Design review of an antibody Fv against a Microbacterium HTH protein

The target is an HTH cro/C1-type domain-containing protein from Microbacterium.

Target sequence: MADAVRSALAASGHTERWLAARASLDRDDLRDKLALRTDFTVTDLADIAVALGIPIASLFPQSSGDVSRASDHQR

Starting Fv, numbered sequentially along each chain: VH: QVQLKESGPGLVAPSQSLSITCTVSGFSLTKSFIHWVRQPPGKGLEWLGVIYHKGGTAYNSALMSRVSISKDNSKSQVFLKMKSLQTDDTAMYYCARNTETRTRPFTGFAYWGQGTSVTVSS VL: QAVVTQESALTTSPGETVTLTCRSSTGAVTNGYLVNWVQEKPDHLFTGLIGGTSYRLPGVPARFSGSLIGDKAALTITGAQTEDEAIYFCALLQGEAYVFGGGTKLTVL

Co-folded model of the target and the binder:
């Protein structure tokens, strides 16, 4: 999620501050979620999708059926 | 206790418009998504659209020229409007509430209304 | 537009394990499709079972599990019971819209 949100935000040309204000998200919470310290909720992703004018599905990473149970620290 | 209840006109003539109200209780529309789904007689489910917690919407692309969803948070009501009805719009119409957990970014159609029957007939 | 395909009917017996599948015409089903499973019982009684591919919704019996198997989403009922006789729909998130499968009628004899 964090990489998808960063990519969408970069493509928009807007700042994290703009996104927090437009999506009515707490700035510190958004920063923590983008840094992978906390998780995005589906309600967060809906707010972000509406703010950026993009489909909500674009904010979910595609993955195969082999879901790792261990800590999977993505790049 | 989470409840959803649909209320609609029952019978509608072709080419007329449809309005259905979903009245909710046990939760706040400011914290929920509400989906609209229909089921034609003897057929499967067709997703019509969603209204997000802050009022954004998304629609089935095949129907989006005819469908609109709105809500009134203070009345705990969500509205489905469809125009230009034809006989193949005959169906049971449902509203359903999402759910999510803090541990995973997901949503489900956890709670459903009982549905309301709409027949489009001349 | 995506077509979501399910078995039209399956028959099982009490105590048996049965797996229902959900396939997309657009390719392999992934976790990003946020697969939902919904149960329909007589008199239009709909209950959500699974969200986000594998997460059981509140109050759903543990015998229901969701997964991805190969290219498909799957709902597995481990130890089927007579009250599990129902129609089961999957739904896949594609873009901003959900697409439902045609439903699987499960008979428990």
């Amino acid at each position: 999620m964090a990489d998808a949100v960063r990519s969408a935000l970069a493509a928009s040309g807007h700042t994290e501050r703009w996104l927090a204000a437009r999506a009515s998200l707490d700035r510190d919470d958004l920063r923590d979620k983008l840094a992978l310290r906390t998780d995005f909720t589906v309600t967060d992703l809906a707010d972000i999708a509406v703010a950026l004018g993009i489909p909500i599905a674009s904010l979910f990473p595609q993955s195969s059926g082999d879901v790792s149970r261990a800590s999977d620290h993505q790049r | 206790q989470v409840q959803l209840k649909e209320s609609g006109p029952g019978l509608v003539a072709p080419s007329q418009s449809l309005s259905i109200t979903c009245t909710v209780s046990g939760f706040s529309l400011t914290k929920s998504f509400i989906h609209w789904v229909r089921q034609p007689p003897g057929k499967g489910l067709e997703w019509l659209g969603v209204i997000y917690h802050k009022g954004g919407t998304a629609y089935n692309s095949a129907l989006m020229s005819r469908v609109s969803i709105s809500k009134d948070n203070s009345k705990s009501q969500v509205f489905l409007k469809m125009k230009s009805l034809q006989t193949d719009d005959t169906a049971m119409y449902y509203c359903a509430r999402n759910t999510e957990t803090r541990t995973r970014p997901f949503t489900g159609f956890a709670y459903w209304g009982q549905g309301t029957s709409v027949t489009v007939s001349s | 537009q995506a077509v979501v395909t399910q078995e039209s009917a399956l028959t099982t017996s009490p105590g048996e394990t049965v797996t229902l599948t959900c396939r997309s015409s657009t390719g392999a089903v992934t976790n990003g499709y946020l697969v939902n499973w919904v149960q329909e019982k007589p008199d239009h009684l709909f209950t959500g079972l699974i969200g986000g591919t594998s997460y059981r919704l509140p109050g759903v019996p543990a015998r229901f599990s969701g997964s991805l198997i190969g290219d498909k989403a799957a709902l597995t009922i481990t130890g089927a019971q007579t009250e599990d006789e129902a129609i089961y729909f999957c739904a896949l998130l594609q873009g901003e819209a959900y697409v439902f499968g045609g439903g699987t009628k499960l008979t428990v004899l």

All structures and outcomes here are computed, and none has been tested by experiment.

Round 1 makes light V29->I in CDR-L1, where the valine has no lasting contact with the target. Predicted affinity rises, and this variant becomes the parent sequence. The isoleucine makes no steady contact either, but the pose shifts: light N31 gains a hydrogen bond to the backbone of target P61, and light Y33 settles against target F60 and P61. Light T30 loses target Q62, and light E96 eases away from target P55. The benefit is probably indirect, through the seating of the loop.

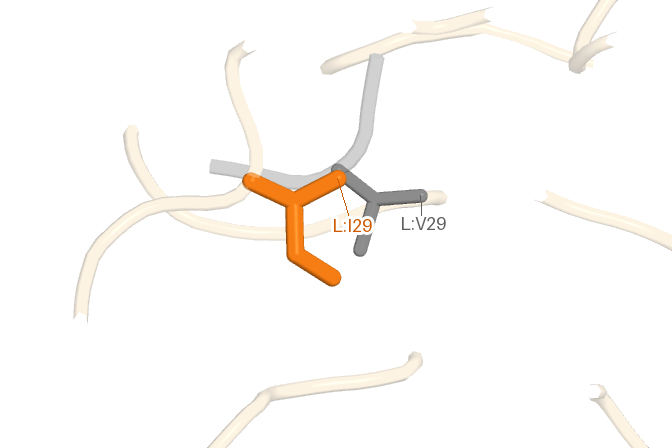
Light V29->I, with the old side chain gray and the new one orange; target residues, blue in other close-ups, are too distant to draw. Throughout, dashed lines are the polar contacts of just the one model drawn; the description keeps to bonds found in a majority of the models.

Round 2 pairs heavy Y52->H in CDR-H2 with light E96->H in CDR-L3. The tyrosine lies against target A46 and V50, while the glutamate grazes target P55 and I56. The pair ranks far lower than the parent sequence. No reliable pose emerges. Histidine may cover the nonpolar helix surface less well than tyrosine, but either change could be responsible.

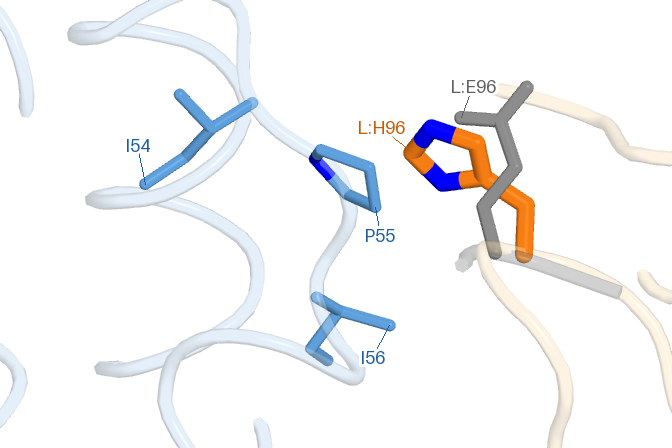
Light E96->H beside target I54, P55 and I56.

Round 3 tries heavy T103->I in CDR-H3, replacing a threonine that hydrogen bonds to the backbone of target H73. Predicted affinity is higher, and the change is kept. In a shifted pose, the isoleucine brushes target V42, and heavy F106 takes over from heavy T107 against that valine. Heavy P105 leaves target M1, and light Y33 leaves target V67. A nonpolar side chain plausibly steers the loop toward the hydrophobic surface around target V42.

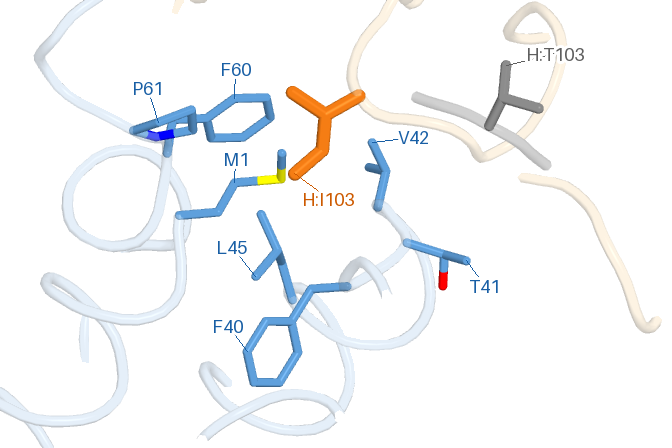
Heavy T103->I, with the old binder laid onto the new pose, near target residues including V42, L45, F60 and P61.

Round 4 combines heavy H53->T in CDR-H2 and heavy T101->I in CDR-H3. Both old residues rest on target T43; the histidine also hydrogen bonds to target D47, and the threonine's backbone bonds to that of target V42. Predicted affinity falls sharply. The complex is too uncertain to interpret, and with both polar anchors altered, this round cannot apportion the loss.

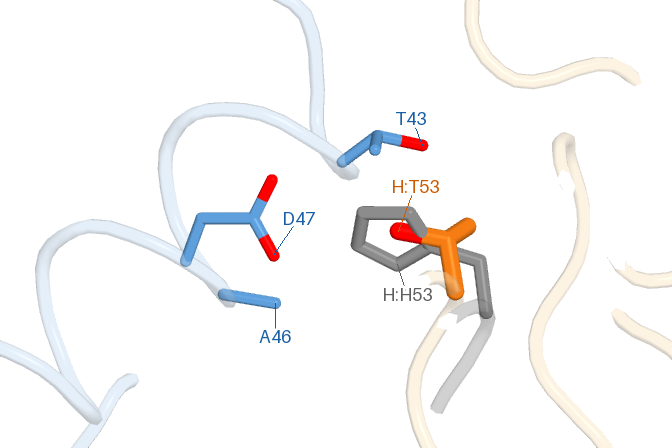
Heavy H53->T with target T43, A46 and D47.

In round 5, heavy Y52->H comes with heavy H53->F, altering the tyrosine on target A46 and V50 and the histidine on target T43 and D47. The variant scores far below the parent sequence. It has no dependable pose. Phenylalanine cannot supply histidine's hydrogen bond to target D47, which may matter, though the tyrosine is lost too.

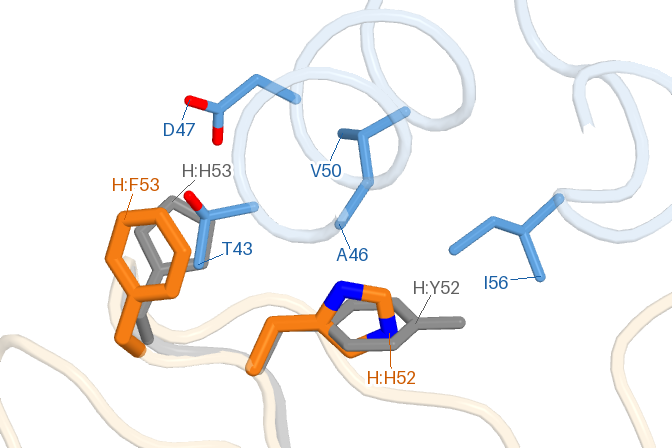
Heavy Y52->H and H53->F, laid onto the earlier pose, with target T43, A46, D47, V50 and I56.

Round 6 makes heavy F33->L in CDR-H1 together with heavy Y52->I. The phenylalanine covers target V42, T43 and A46, and the tyrosine continues along the helix over target A46 and V50. Predicted affinity is much lower. The binder cannot be placed with confidence. Both replacements are hydrophobic, so the breadth of an aromatic ring may be needed at one or both positions.

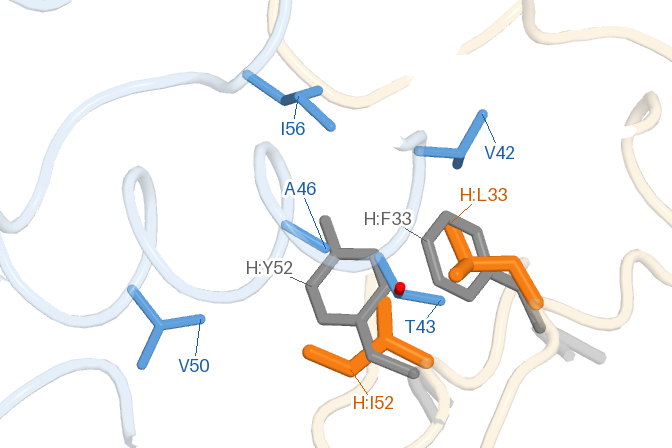
Heavy F33->L and Y52->I with target V42, T43, A46, V50 and I56.

Round 7 introduces light T30->D in CDR-L1 and light T53->A in CDR-L2. Neither threonine holds a steady target contact. The variant ranks higher, and both changes enter the parent sequence. The aspartate skims target S63, S64 and R69, the alanine stays out of contact, and light Y33 gains a hydrogen bond to target D66. That bond or an attraction to target R69 may contribute, but neither change is tested alone.

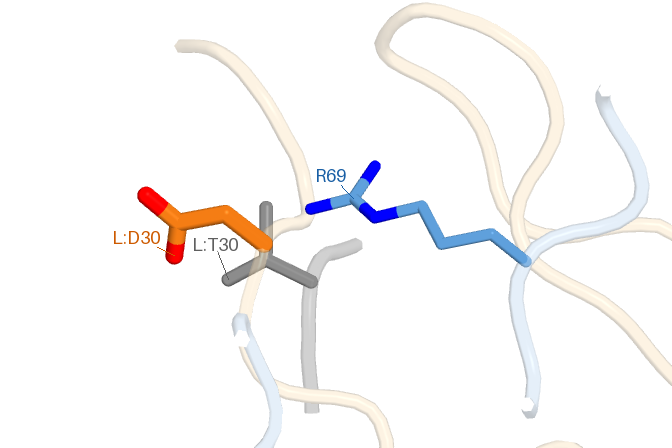
Light T30->D near target R69.

Round 8 takes heavy T101->I by itself, at the threonine that touches target T43 and shares a backbone hydrogen bond with target V42. The change is expected to hurt binding badly. Isoleucine keeps neither contact. Heavy I103, which by now lies on target L45, F60 and P61, loses them, while heavy P105 moves onto target M1, V42 and L45. The bulkier residue seems to rearrange CDR-H3, and could alone account for round 4.

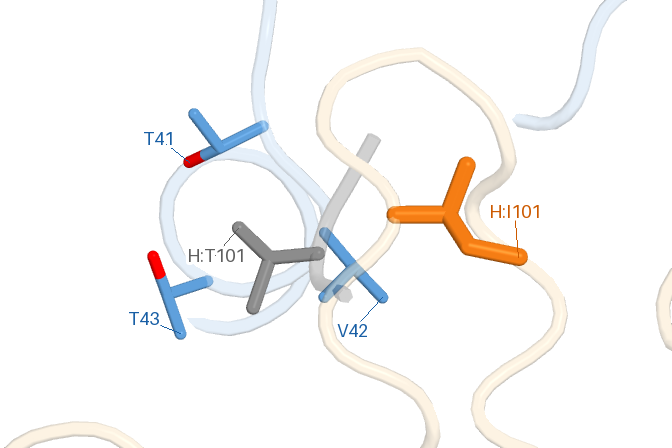
Heavy T101->I with target T41, V42 and T43.

Round 9 makes light Y33->W in CDR-L1. The tyrosine runs along target P61, Q62 and S63 and hydrogen bonds to target D66. Predicted affinity falls steeply. Tryptophan sits instead on target M1, F60 and P61, while heavy I103 loses target F60 and P61 and light N31 loses its bond to the target S63 backbone. The larger ring appears to compete with the heavy chain for the same surface.

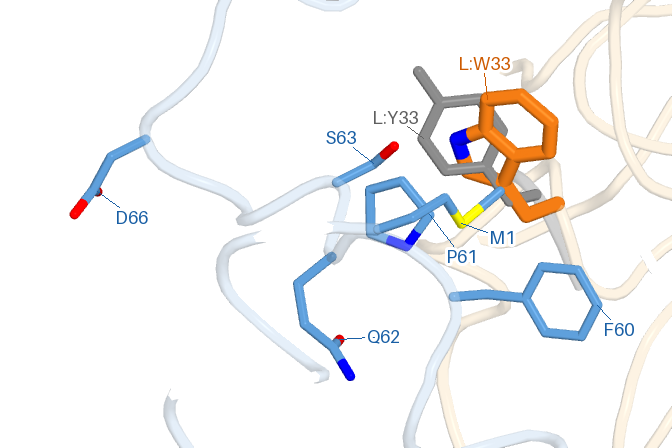
Light Y33->W among target M1, F60, P61, Q62, S63 and D66.

Round 10 tests light S54->P in CDR-L2, where the serine only just reaches target S68. It scores below the parent sequence. Proline finds no stable contact, and as the pose shifts, heavy I103 loses target L45 and light Y33 loses its bond to target D66. Proline's constrained backbone may disturb the neighboring loops.

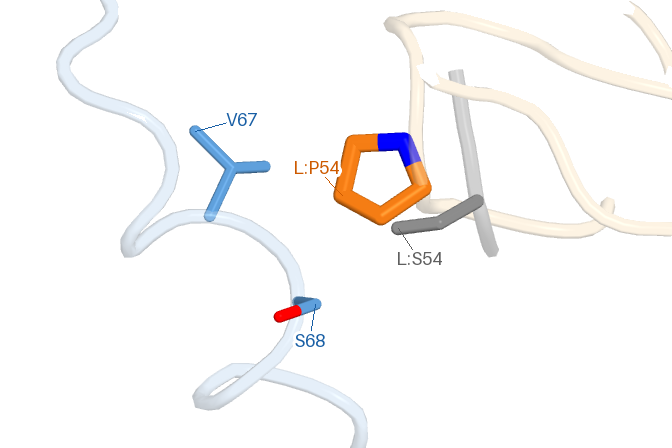
Light S54->P near target V67 and S68.

Round 11 joins heavy P105->R in CDR-H3 with light G95->M in CDR-L3. The proline has no regular target partner, and the glycine bonds backbone to backbone with target A57. Predicted affinity rises, and both changes are carried forward. Methionine keeps that bond and adds packing against target P55; the arginine makes no steady contact, and heavy T101 gains target T41. The methionine's nonpolar contact is a plausible reason, but removing proline from CDR-H3 could also contribute.

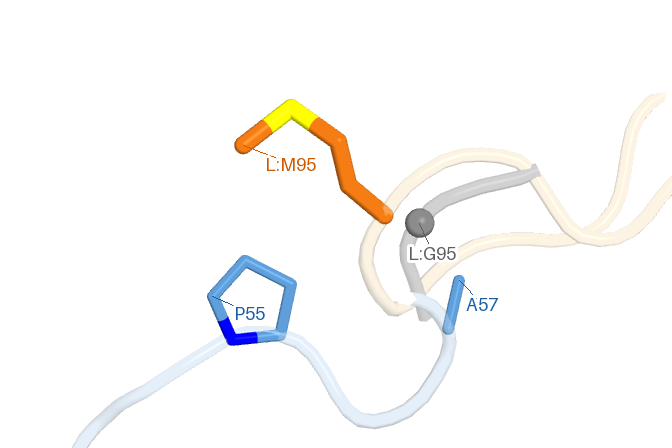
Light G95->M with target P55 and A57.

Round 12 swaps heavy K54->R in CDR-H2. The lysine lies against target D47, forms a salt bridge with it, and hydrogen bonds to the backbones of target A23 and S24. Predicted affinity is about the same, so lysine stays. Arginine retains everything except the bond to target A23, suggesting that the positive charge matters more than the group carrying it.

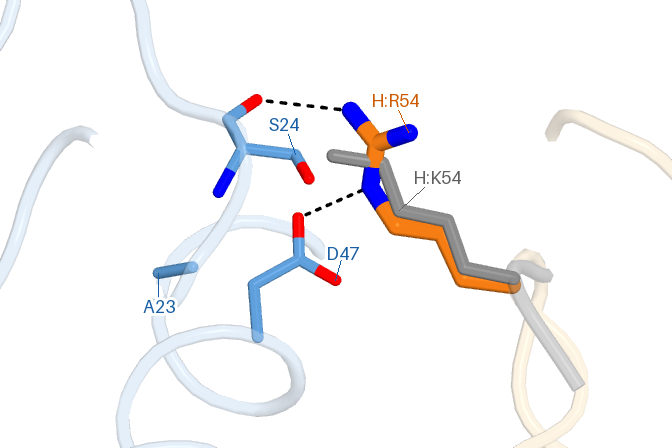
Heavy K54->R with target A23, S24 and D47.

Round 13 makes heavy R104->H, at a CDR-H3 arginine with no persistent target contact. The variant ranks about level with the parent sequence and is not adopted. Histidine does not engage the target either, so this side chain probably contributes little to the interface.

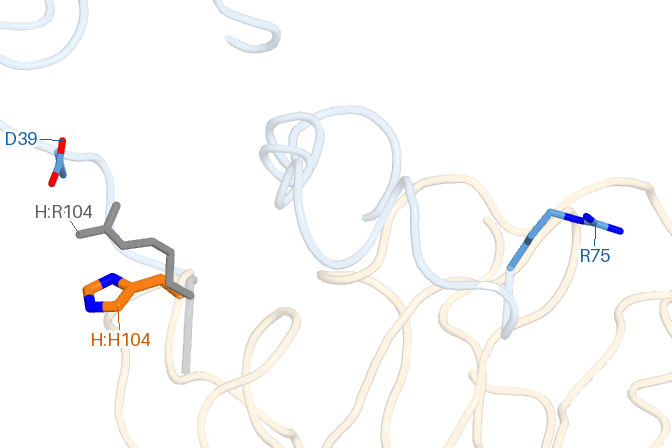
Heavy R104->H with target D39 and R75.

Round 14 combines light N31->A and light Y33->F in CDR-L1. The asparagine hydrogen bonds to the backbones of target P61 and S63 and to the serine's side chain, and touches target Q62. The tyrosine lies along the same stretch. This variant ranks far lower. In a shifted pose, alanine merely grazes target P61 and phenylalanine keeps only that proline. Light G32 loses its bond to target S63, and heavy T101 loses target T41 and T43. Removing the polar groups likely loosens the hold on this target loop, though each change's share is unknown.

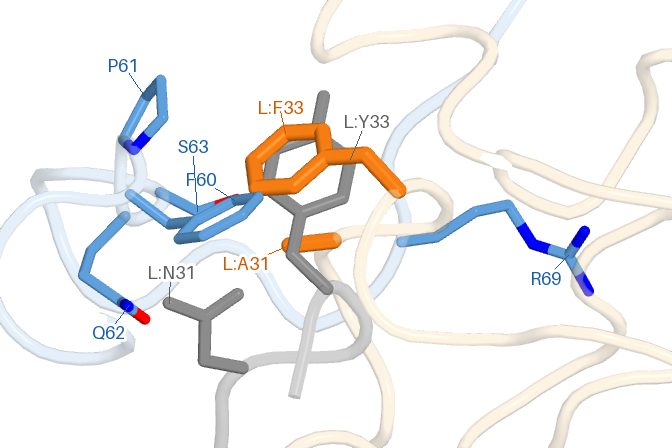
Light N31->A and Y33->F with target F60, P61, Q62, S63 and R69.

Round 15 makes light D30->A and light E96->D. The old aspartate lightly touches target Q62 and S63, and the glutamate does the same at target P55 and I56. Predicted affinity is essentially unchanged, and neither change is kept. The same faint contacts persist, which casts doubt on the charge of light D30 as the reason for the gain in round 7.

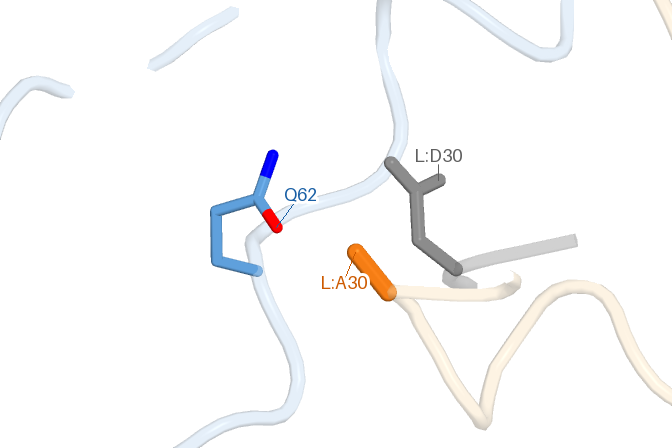
Light D30->A beside target Q62.

Round 16 tries heavy I103->W, where the isoleucine nestles among target V42, L45, F60 and P61. Predicted affinity is far lower. Tryptophan reaches target M1, F40 and P61 and hydrogen bonds to target D39 and the F40 backbone. Light D30 gains a backbone bond to target S63, but light N31 and G32 each lose a bond there, and heavy T101 loses target T43. The ring is probably too large for the original site, and its new contacts do not seem to repay the disruption.

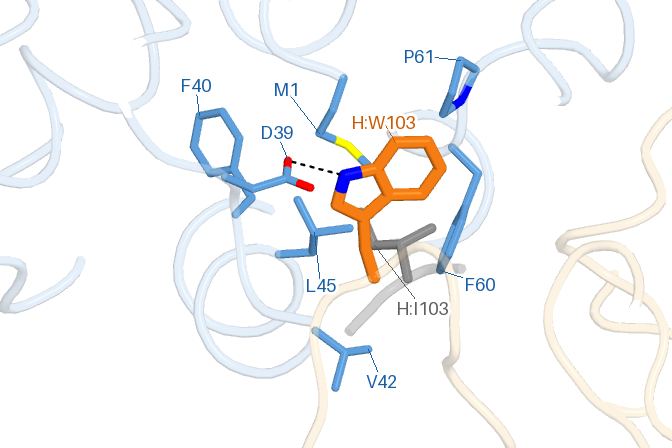
Heavy I103->W among target M1, D39, F40, V42, L45, F60 and P61.

Round 17 pairs heavy I103->K with heavy F106->Y in CDR-H3. Both old residues press on target V42, and the isoleucine also meets target L45, F60 and P61. Together the changes are expected to hurt binding severely. The binder takes a different pose, in which neither new residue holds the target. Burying a charge in this hydrophobic patch would be costly, although the tyrosine's hydroxyl may share the blame.

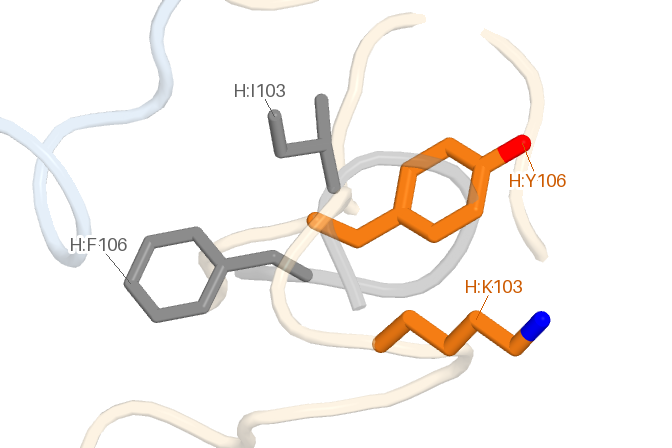
Heavy I103->K and F106->Y, with the old binder laid onto the new pose and no target residue near enough to draw.

Round 18 makes light N31->T, replacing the asparagine that hydrogen bonds to target P61 and S63 and rests on target Q62. Predicted affinity falls. Threonine still meets target Q62 but makes none of those bonds, and light Y33 loses target Q62. Its short, branched side chain apparently cannot match the reach of an amide that both donates and accepts hydrogen bonds.

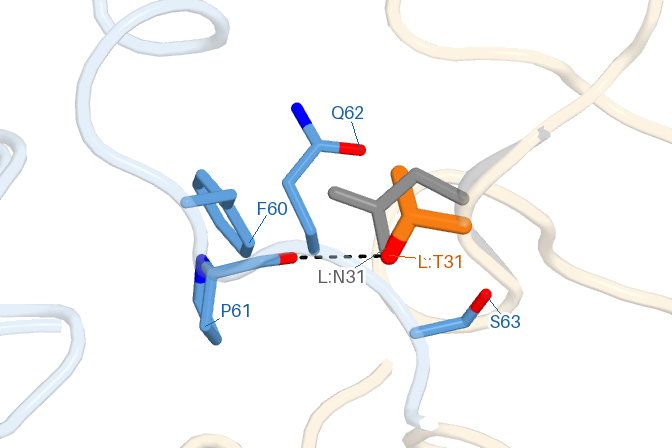
Light N31->T with target F60, P61, Q62 and S63.

The best design overall is the parent sequence set in round 11, which ranks far higher than the start. It carries heavy T103->I and P105->R, and light V29->I, T30->D, T53->A and G95->M.

Final Fv: VH: QVQLKESGPGLVAPSQSLSITCTVSGFSLTKSFIHWVRQPPGKGLEWLGVIYHKGGTAYNSALMSRVSISKDNSKSQVFLKMKSLQTDDTAMYYCARNTETRIRRFTGFAYWGQGTSVTVSS VL: QAVVTQESALTTSPGETVTLTCRSSTGAIDNGYLVNWVQEKPDHLFTGLIGGASYRLPGVPARFSGSLIGDKAALTITGAQTEDEAIYFCALLQMEAYVFGGGTKLTVL

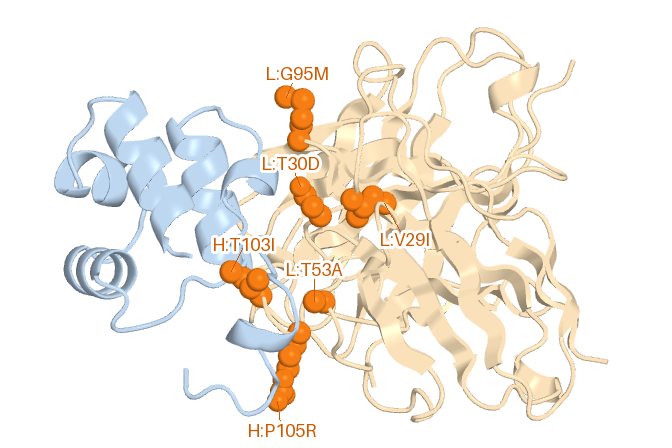
The whole final complex, with the target pale blue, the binder pale orange and the side chains that differ from the start as orange spheres.

The predictions favor a binder that covers the target helix from V42 to V50 and holds the target loop from F60 to S63. On the helix, they favor aromatic rings at heavy F33 and Y52 and a hydrogen bonding partner for target D47 at heavy H53, although these positions are only changed in pairs. Heavy 54 supplies a positive charge to the same aspartate, with lysine and arginine about equal. In CDR-H3, the preference is for a small threonine at heavy 101 and a medium-sized nonpolar residue at heavy 103, fitted among target V42, L45, F60 and P61, with heavy F106 alongside on target V42.

On the light chain, the predictions favor asparagine at 31 and tyrosine at 33 along target P61 to S63. Light L34 and L93, never varied, cover target A57 and F60, while light M95 lies on target P55 and bonds to the target A57 backbone. Heavy 104 and light 30 and 96 tolerate some substitution, but residues with little contact can still move the pose, as light 29 and 54 show. The changes predicted to be worth avoiding are tryptophan at heavy 103 or light 33, isoleucine at heavy 101, proline at light 54, loss of the light N31 amide, and probably charged or polar groups in the hydrophobic patch around target V42.